A phenylalanine on a helix of thioredoxin-dependent peroxiredoxin lies at the heart of this target site, among aliphatic side chains and with charged residues nearby. The binder is a 65-residue miniprotein with three helices.

Target sequence: MIYFYPRDFTPGCTTEADEFSKDYNKFKKAGIEIVGISKDDVDSHRKFCDKMKIPYILLSDIDTEVSKKFGIWGKKKFMGREFMGIIRSTFLVNEKGKIFKVYPKVKPAGHSKEVLEAYANV

Starting binder: SRRQRALLRFLVALAEVAAYGNPVFREGVAGLNPNLPSPPSDEEYRRLRRAWREALREALRELRR

This is the structural model for those sequences.
Amino acid sequence: MIYFYPRDFTPGCTTEADEFSKDYNKFKKAGIEIVGISKDDVDSHRKFCDKMKIPYILLSDIDTEVSKKFGIWGKKKFMGREFMGIIRSTFLVNEKGKIFKVYPKVKPAGHSKEVLEAYANV
Amino acid sequence: SRRQRALLRFLVALAEVAAYGNPVFREGVAGLNPNLPSPPSDEEYRRLRRAWREALREALRELRR
């Protein structure tokens, strides 16, 4: 599975990473790799993994090429300001490398179990 | 790292193929991205699929290390 999140060390991204990390053994048993993606650099990801005890891979999309090609680099609002950024999203990939499910606007809480259920019904 | 590069290359290739040939992907992101890329020519699409399959094999090798 591939998930995009806006930025390391923010509350929503922390919740999402915590739930995936707590369910990691279930993902591993099911043969599902977890890959998280943000535009943070490698040093930020290392610190985030260390603090949160994240057991899976975080990728650095610094130039936003991957985010843009996935179509989830878009307009966001924060405190009345508009800016471009990664929209929290998840793409489920099967063992043949094909996307079979898209979550285009993810709420962090409960998402890990939602993903596990989706793979169980494949 | 080699694993990170292999995974990023796979993700780029996956997105390029899916944008043209994957209705689940196209429908899933349509509400977020009104500027989905134009479909490539048939020849370009075959090239993208070949690149995607090669990148998948490399990514799977790195994940299994």

Every gain, loss and tie described here, like every structure, is a computed estimate and not a measurement. Residues belong to the binder unless marked as the target's.

The phenylalanine, target Phe70, meets Leu11, Leu14 and Ala15 of helix 1 and Phe25 of helix 2. Helix 3 lies against the loop around target Gly97. Each variant is made from the running best, initially the starting binder, and compared with it.

Q: Leu63, near the end of helix 3, rests against target Glu33. What does Leu63Ile do?

A: The variant performs about the same in silico and is not kept. Isoleucine touches the same glutamate, so the position of the side chain's branch seems to matter little.

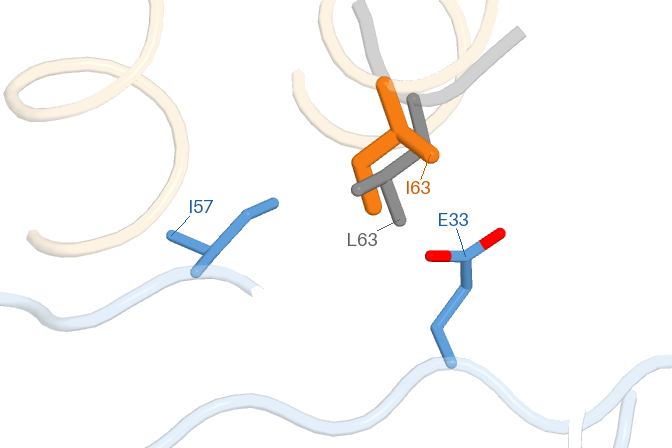
Leu63Ile, with the old side chain gray, the new one orange, and target Glu33 and Ile57 blue. Throughout, dashed lines are the polar contacts of just the one model drawn; some don't hold up in repeat predictions, and the text doesn't count them.

Q: Val12 in helix 1 touches target Glu65 and Lys69, while Phe25 sits among target Phe70, Phe91 and Ile99. How does Val12Arg/Phe25Trp fare?

A: By the model, binding is about as likely as before, and the starting binder stays. Arg12 forms a salt bridge with target Glu65, and Trp25 keeps the old ring's partners while hydrogen bonding to the backbone of target Phe70. Packing against target Lys69 by positions 12 and 16 is lost, which may offset these additions.

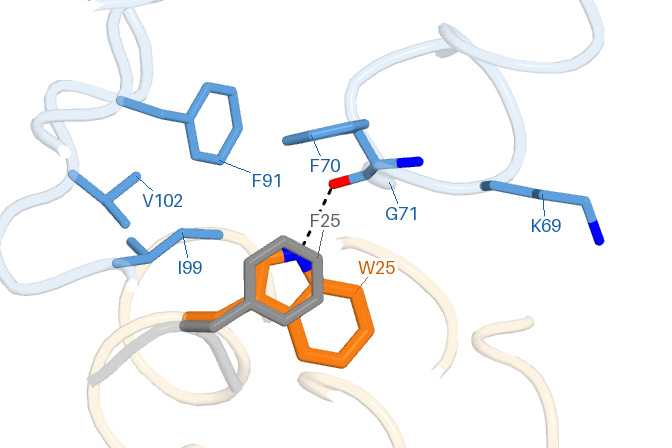
Phe25Trp among target Phe70, Phe91 and Ile99.

Q: What if Leu63Met puts an unbranched chain where leucine meets target Glu33?

A: It ties in silico and is set aside. Methionine keeps that contact, suggesting that this spot accepts various aliphatic shapes. Elsewhere, Gln4 loses its hydrogen bond to the target.

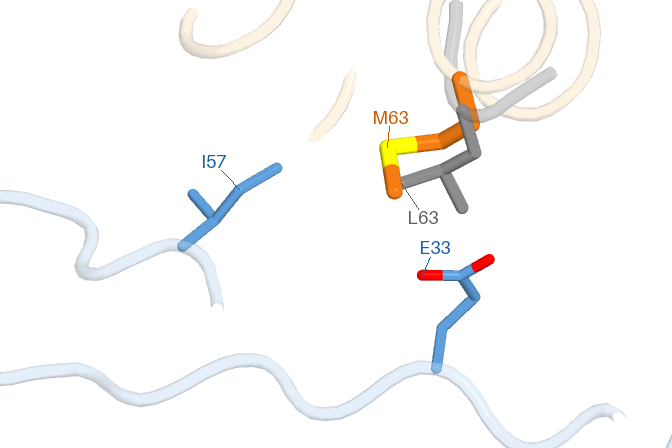
Leu63Met beside target Glu33 and Ile57.

Q: Gln4 in helix 1 hydrogen bonds to the backbone of target Leu58 and leans on target Leu59. What follows from Gln4Met?

A: This variant is far more likely to bind, by the model, and becomes the running best. Met4 gives up the hydrogen bond but stays against target Leu59. A flexible, nonpolar chain probably suits that leucine better and costs less to take out of water than an amide.

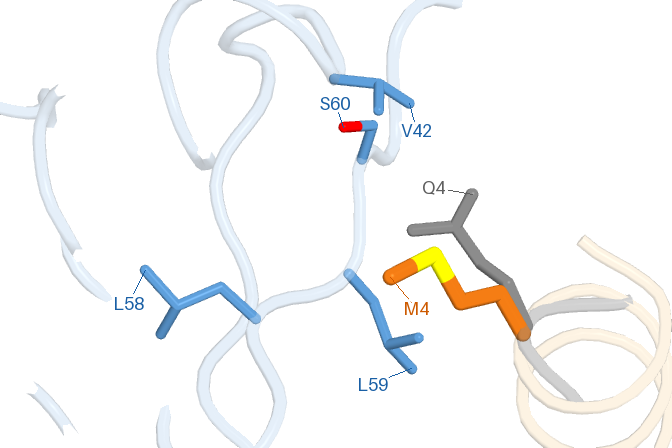
Gln4Met near target Leu58 and Leu59.

Q: One helical turn along, Leu8 also contacts target Leu59. How does Leu8Ile compare?

A: Little changes in silico, so leucine stays. Ile8 only grazes target Leu59, Ser60 and Val66, which suggests that close packing here is dispensable.

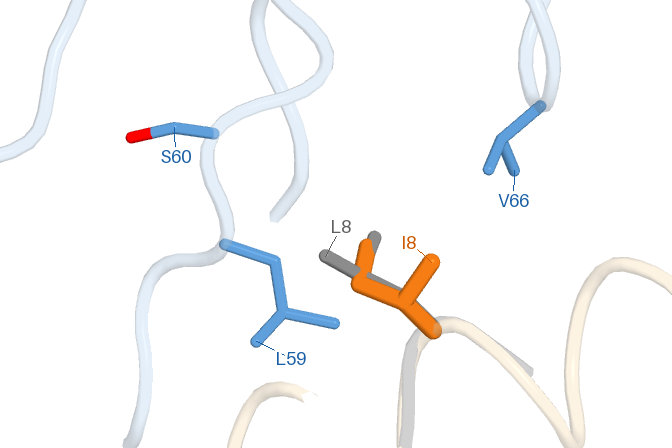
Leu8Ile with target Leu59, Ser60 and Val66.

Q: Met4 lies on target Leu59, and Asn33, in the loop after helix 2, on target Gly71. What comes of Met4Tyr/Asn33Tyr?

A: The pair underperforms in silico and is dropped. Both tyrosines keep those partners, and Tyr4 adds packing and a backbone hydrogen bond at target Ser60, while Val12 leaves target Glu65. A bulky ring may fit poorly, but either change could be responsible.

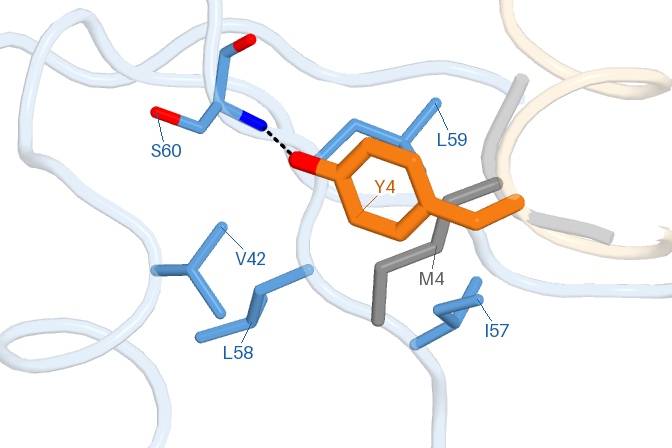
Met4Tyr near target Leu59 and Ser60.

Q: Loop residue Pro39 has no lasting contact with the target, and Leu56 in helix 3 touches target Gly97. What is the effect of Pro39Ser/Leu56Phe?

A: The variant outperforms the running best in silico, and both changes are carried forward with Met4. Ser39 makes no lasting contact either, whereas Phe56 spreads across target Glu95, Lys96 and Gly97. Broader cover of this loop is a plausible cause, though serine could contribute by altering the binder's own loop.

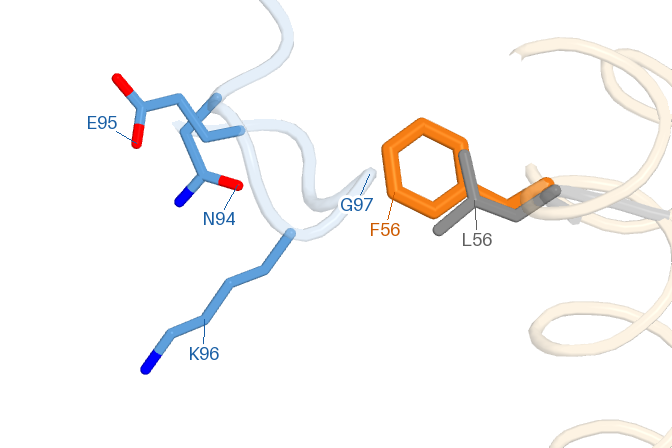
Leu56Phe beside the target loop from Asn94 to Gly97.

Q: Leu7 in helix 1 contacts target Ile57 and Leu59, and Phe25 contacts target Phe70, Phe91 and Ile99. Where does Leu7Asn/Phe25His lead?

A: The model makes binding far less likely, and the variant is discarded. The binder cannot be placed reliably on the target, so its new contacts are unknown. Putting polar groups into two hydrophobic patches at once probably undermines the interface.

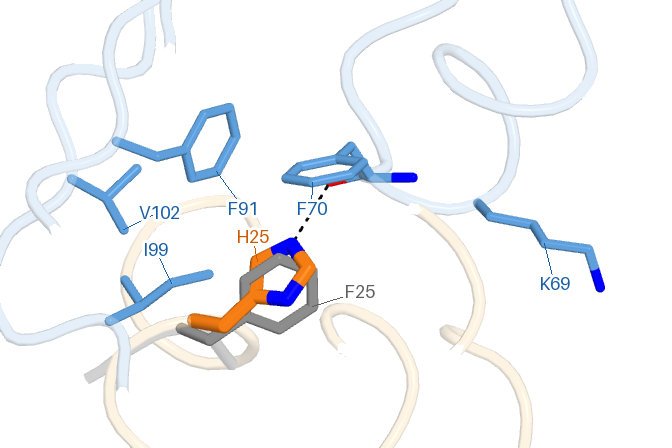
Phe25His with target Phe70, Phe91 and Ile99.

Q: With Met4 against target Leu59 and Asn33 against target Gly71, what does Met4Glu/Asn33Gln do?

A: It underperforms by a wide margin in silico and is not kept. The new residues touch the same partners, so contacts alone do not explain the drop. A charge beside target Leu59 could be costly, although the loop change cannot be excluded.

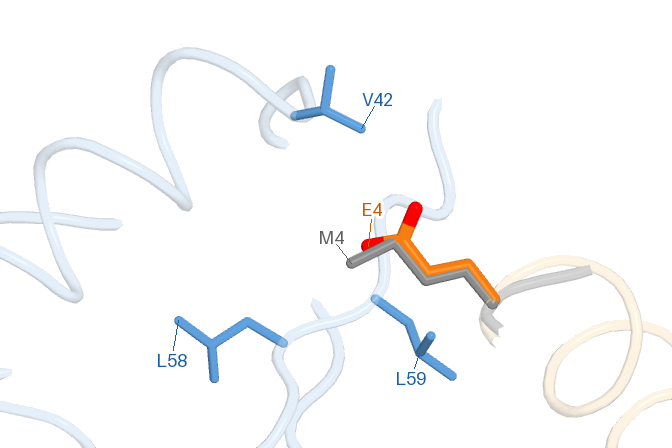
Met4Glu near target Val42, Leu58 and Leu59.

Q: In the running best, Val12 touches target Lys69. How does Val12Glu fare?

A: The two designs are about level in silico, and valine remains. Glu12 touches target Val66 and Lys69 without forming a salt bridge. The position may be exposed enough for a charge to stay hydrated.

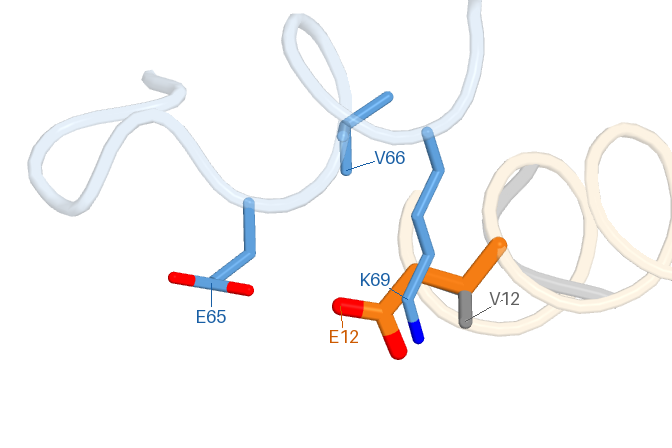
Val12Glu beside target Glu65, Val66 and Lys69.

Q: What does Phe25His do alone, where phenylalanine meets target Phe70, Phe91 and Ile99?

A: The variant is less likely to bind, by the model, so Phe25 stays. Histidine keeps those neighbours and hydrogen bonds to the backbone of target Phe70, but its smaller, more polar ring probably suits the patch less well. The loss is milder than with Leu7Asn/Phe25His, implying that Leu7Asn added harm there.

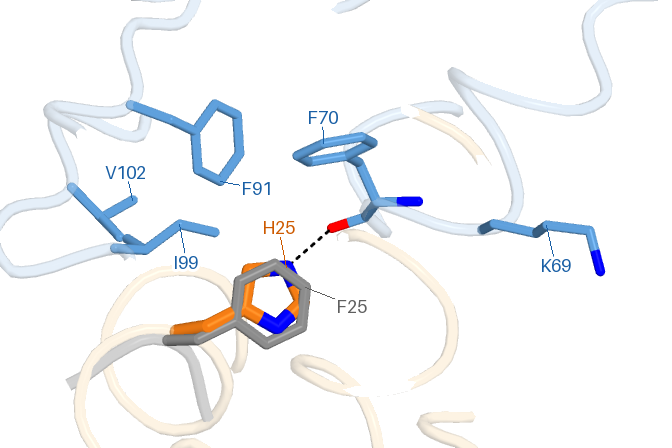
Phe25His among target Phe70, Phe91 and Ile99.

Q: Leu8 touches target Leu59, and Val12 target Lys69. What happens with Leu8Met/Val12Trp?

A: Performance in silico hardly moves, and neither change is adopted. Met8 extends its reach to target Asp61 and Val66, and Trp12 to target Glu65 and Val66. Extra contact along this side of helix 1 appears to bring little.

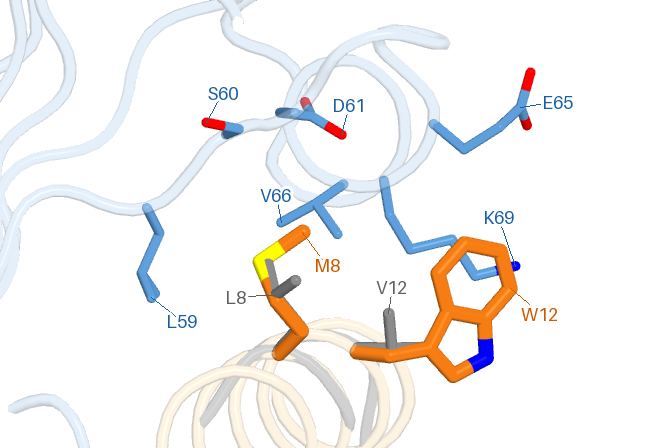
Leu8Met/Val12Trp with target Leu59, Asp61, Glu65, Val66 and Lys69.

Q: Val24 in helix 2 lies against target Phe100 and Lys101, and Leu63 against target Glu33. How does Val24Leu/Leu63Phe compare?

A: It underperforms heavily in silico and is dropped. Leu24 retains only target Phe100, Phe63 adds target Ile57, and Phe10 now meets target Gly97. The larger side chains may shift how the binder sits, but the contacts single out neither change.

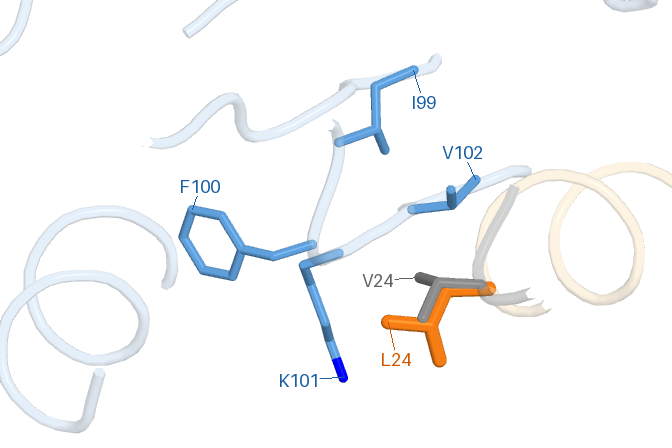
Val24Leu beside target Phe100 and Lys101.

Q: Phe25 nestles against target Phe70, Phe91 and Ile99, while Phe56 covers target Glu95 to Gly97. What results from Phe25Val/Phe56Leu?

A: Binding becomes much less likely, by the model, and both rings stay. Val25 reaches only target Ile99, Leu56 misses target Glu95, and Glu16 stops packing against target Lys69. Reduced coverage is the likely cause, though each change's share is unknown.

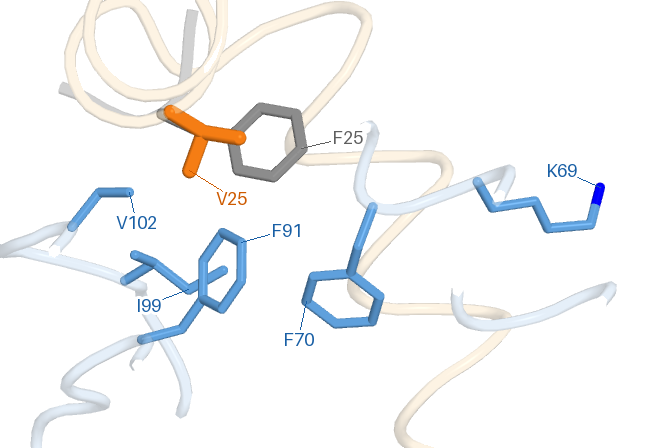
Phe25Val with target Phe70, Phe91 and Ile99.

Q: What if Val24Lys replaces the valine lying on target Phe100 and Lys101?

A: The result in silico is a draw, and valine is retained. Lys24 touches only target Phe100, as Leu24 did. Losing target Lys101 therefore seems insufficient to explain the outcome of Val24Leu/Leu63Phe.

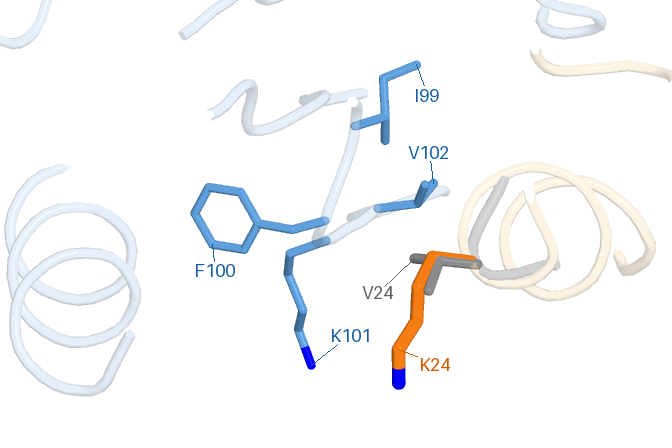
Val24Lys beside target Phe100 and Lys101.

Q: Phe25Leu puts an aliphatic chain where the ring meets target Phe70, Phe91 and Ile99. How does it fare?

A: Leucine underperforms in silico and is not adopted. It holds target Phe91 and Ile99 but loses target Phe70. Hydrophobicity alone seems inadequate here, and a large aromatic ring probably spans the patch better.

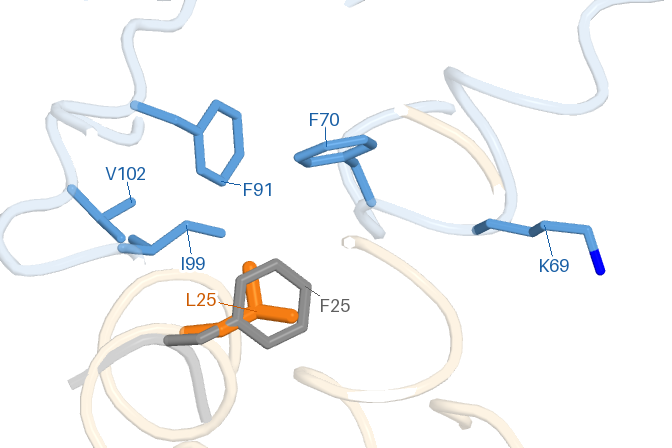
Phe25Leu with target Phe70, Phe91 and Ile99.

Q: In helix 2, Gly28 just brushes target Val102 and Pro104, and Val29 contacts target Phe91. What does Gly28Ala/Val29Met do?

A: By the model, it is about equally likely to bind, so the running best stands. Ala28 settles on target Val102, and Met29 adds target Gly71 and Ile72. Meanwhile Leu32 leaves target Ile87 and Asn33 leaves target Gly71, so gains and losses may cancel.

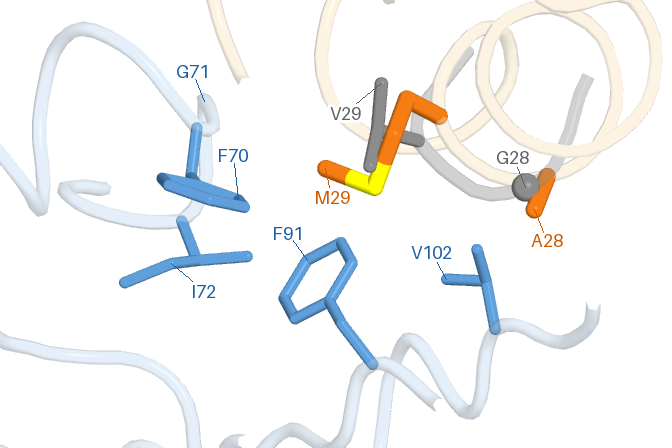
Gly28Ala/Val29Met near target Gly71, Ile72, Phe91 and Val102.

Q: Arg3, early in helix 1, rests on target Ile57. What is the effect of Arg3Lys?

A: The change is neutral in silico and is not kept. Lysine preserves the charge and the contact, presumably because either residue can lay its hydrocarbon stem against isoleucine.

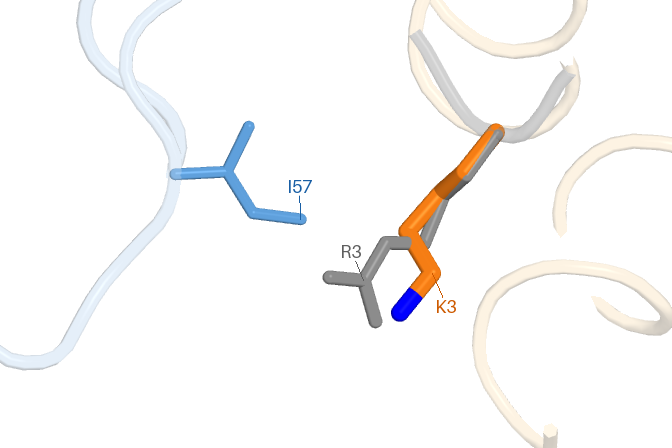
Arg3Lys beside target Ile57.

Q: Leu8 touches target Leu59, and Ala15 sits against target Lys69 and Phe70. What comes of Leu8Tyr/Ala15Asp?

A: The variant is far less likely to bind, by the model, and is discarded. Tyr8 switches to target Val66, Asp15 keeps alanine's neighbours, and Glu16 loses its packing and salt bridge with target Lys69. Met4 and Leu63 both pick up target Ile57, hinting at a shifted fit. A carboxylate pressed against target Phe70 is a plausible cause, but tyrosine may contribute.

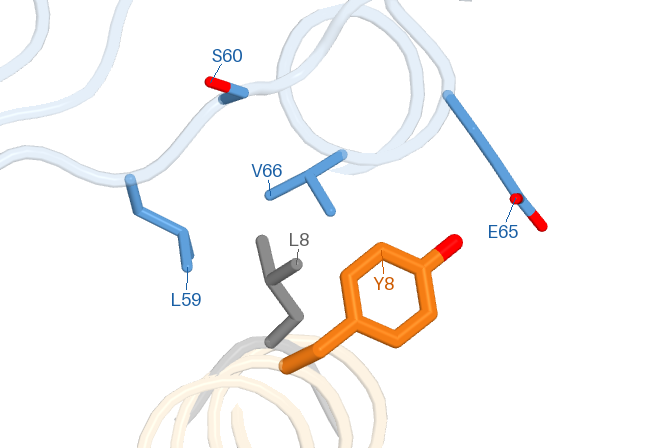
Leu8Tyr near target Leu59 and Val66.

The overall best design carries Gln4Met/Pro39Ser/Leu56Phe. It far outperforms the starting binder in silico, and its interface is predicted with confidence.

Final binder: SRRMRALLRFLVALAEVAAYGNPVFREGVAGLNPNLPSSPSDEEYRRLRRAWREAFREALRELRR

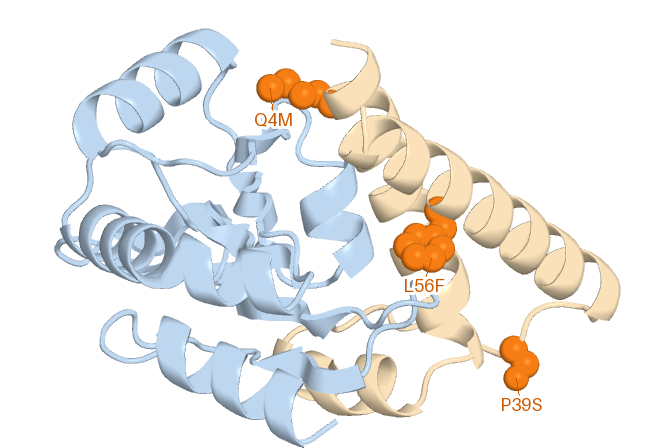
The final complex, with the target pale blue, the binder pale orange, and Met4, Ser39 and Phe56 as orange spheres.

The predictions favor nonpolar cover of the target's hydrophobic surface: methionine at position 4 on target Leu59, leucine at 7 on target Ile57 and Leu59, and a large aromatic ring at 25 across target Phe70, Phe91 and Ile99. Phe56 over the target's Glu95 to Gly97 loop is also favored, at least together with Ser39. Leu11, Leu14, the Glu16 salt bridge and the hydrogen bonds from Asn22 and Trp52 to the target backbone also belong to the modelled interface, though none of these residues is varied.

Positions 3, 8, 12, 24, 28, 29 and 63 accept some substitutions without predicted gain. The predictions argue against smaller or more polar residues at 25 and asparagine at 7. On the weaker evidence of paired changes, they also discourage acidic residues at 4 or 15, tyrosines at both 4 and 33, and added bulk at both 24 and 63. Overall, they favor matching the size and nonpolar character of each patch over simply adding contacts or hydrogen bonds.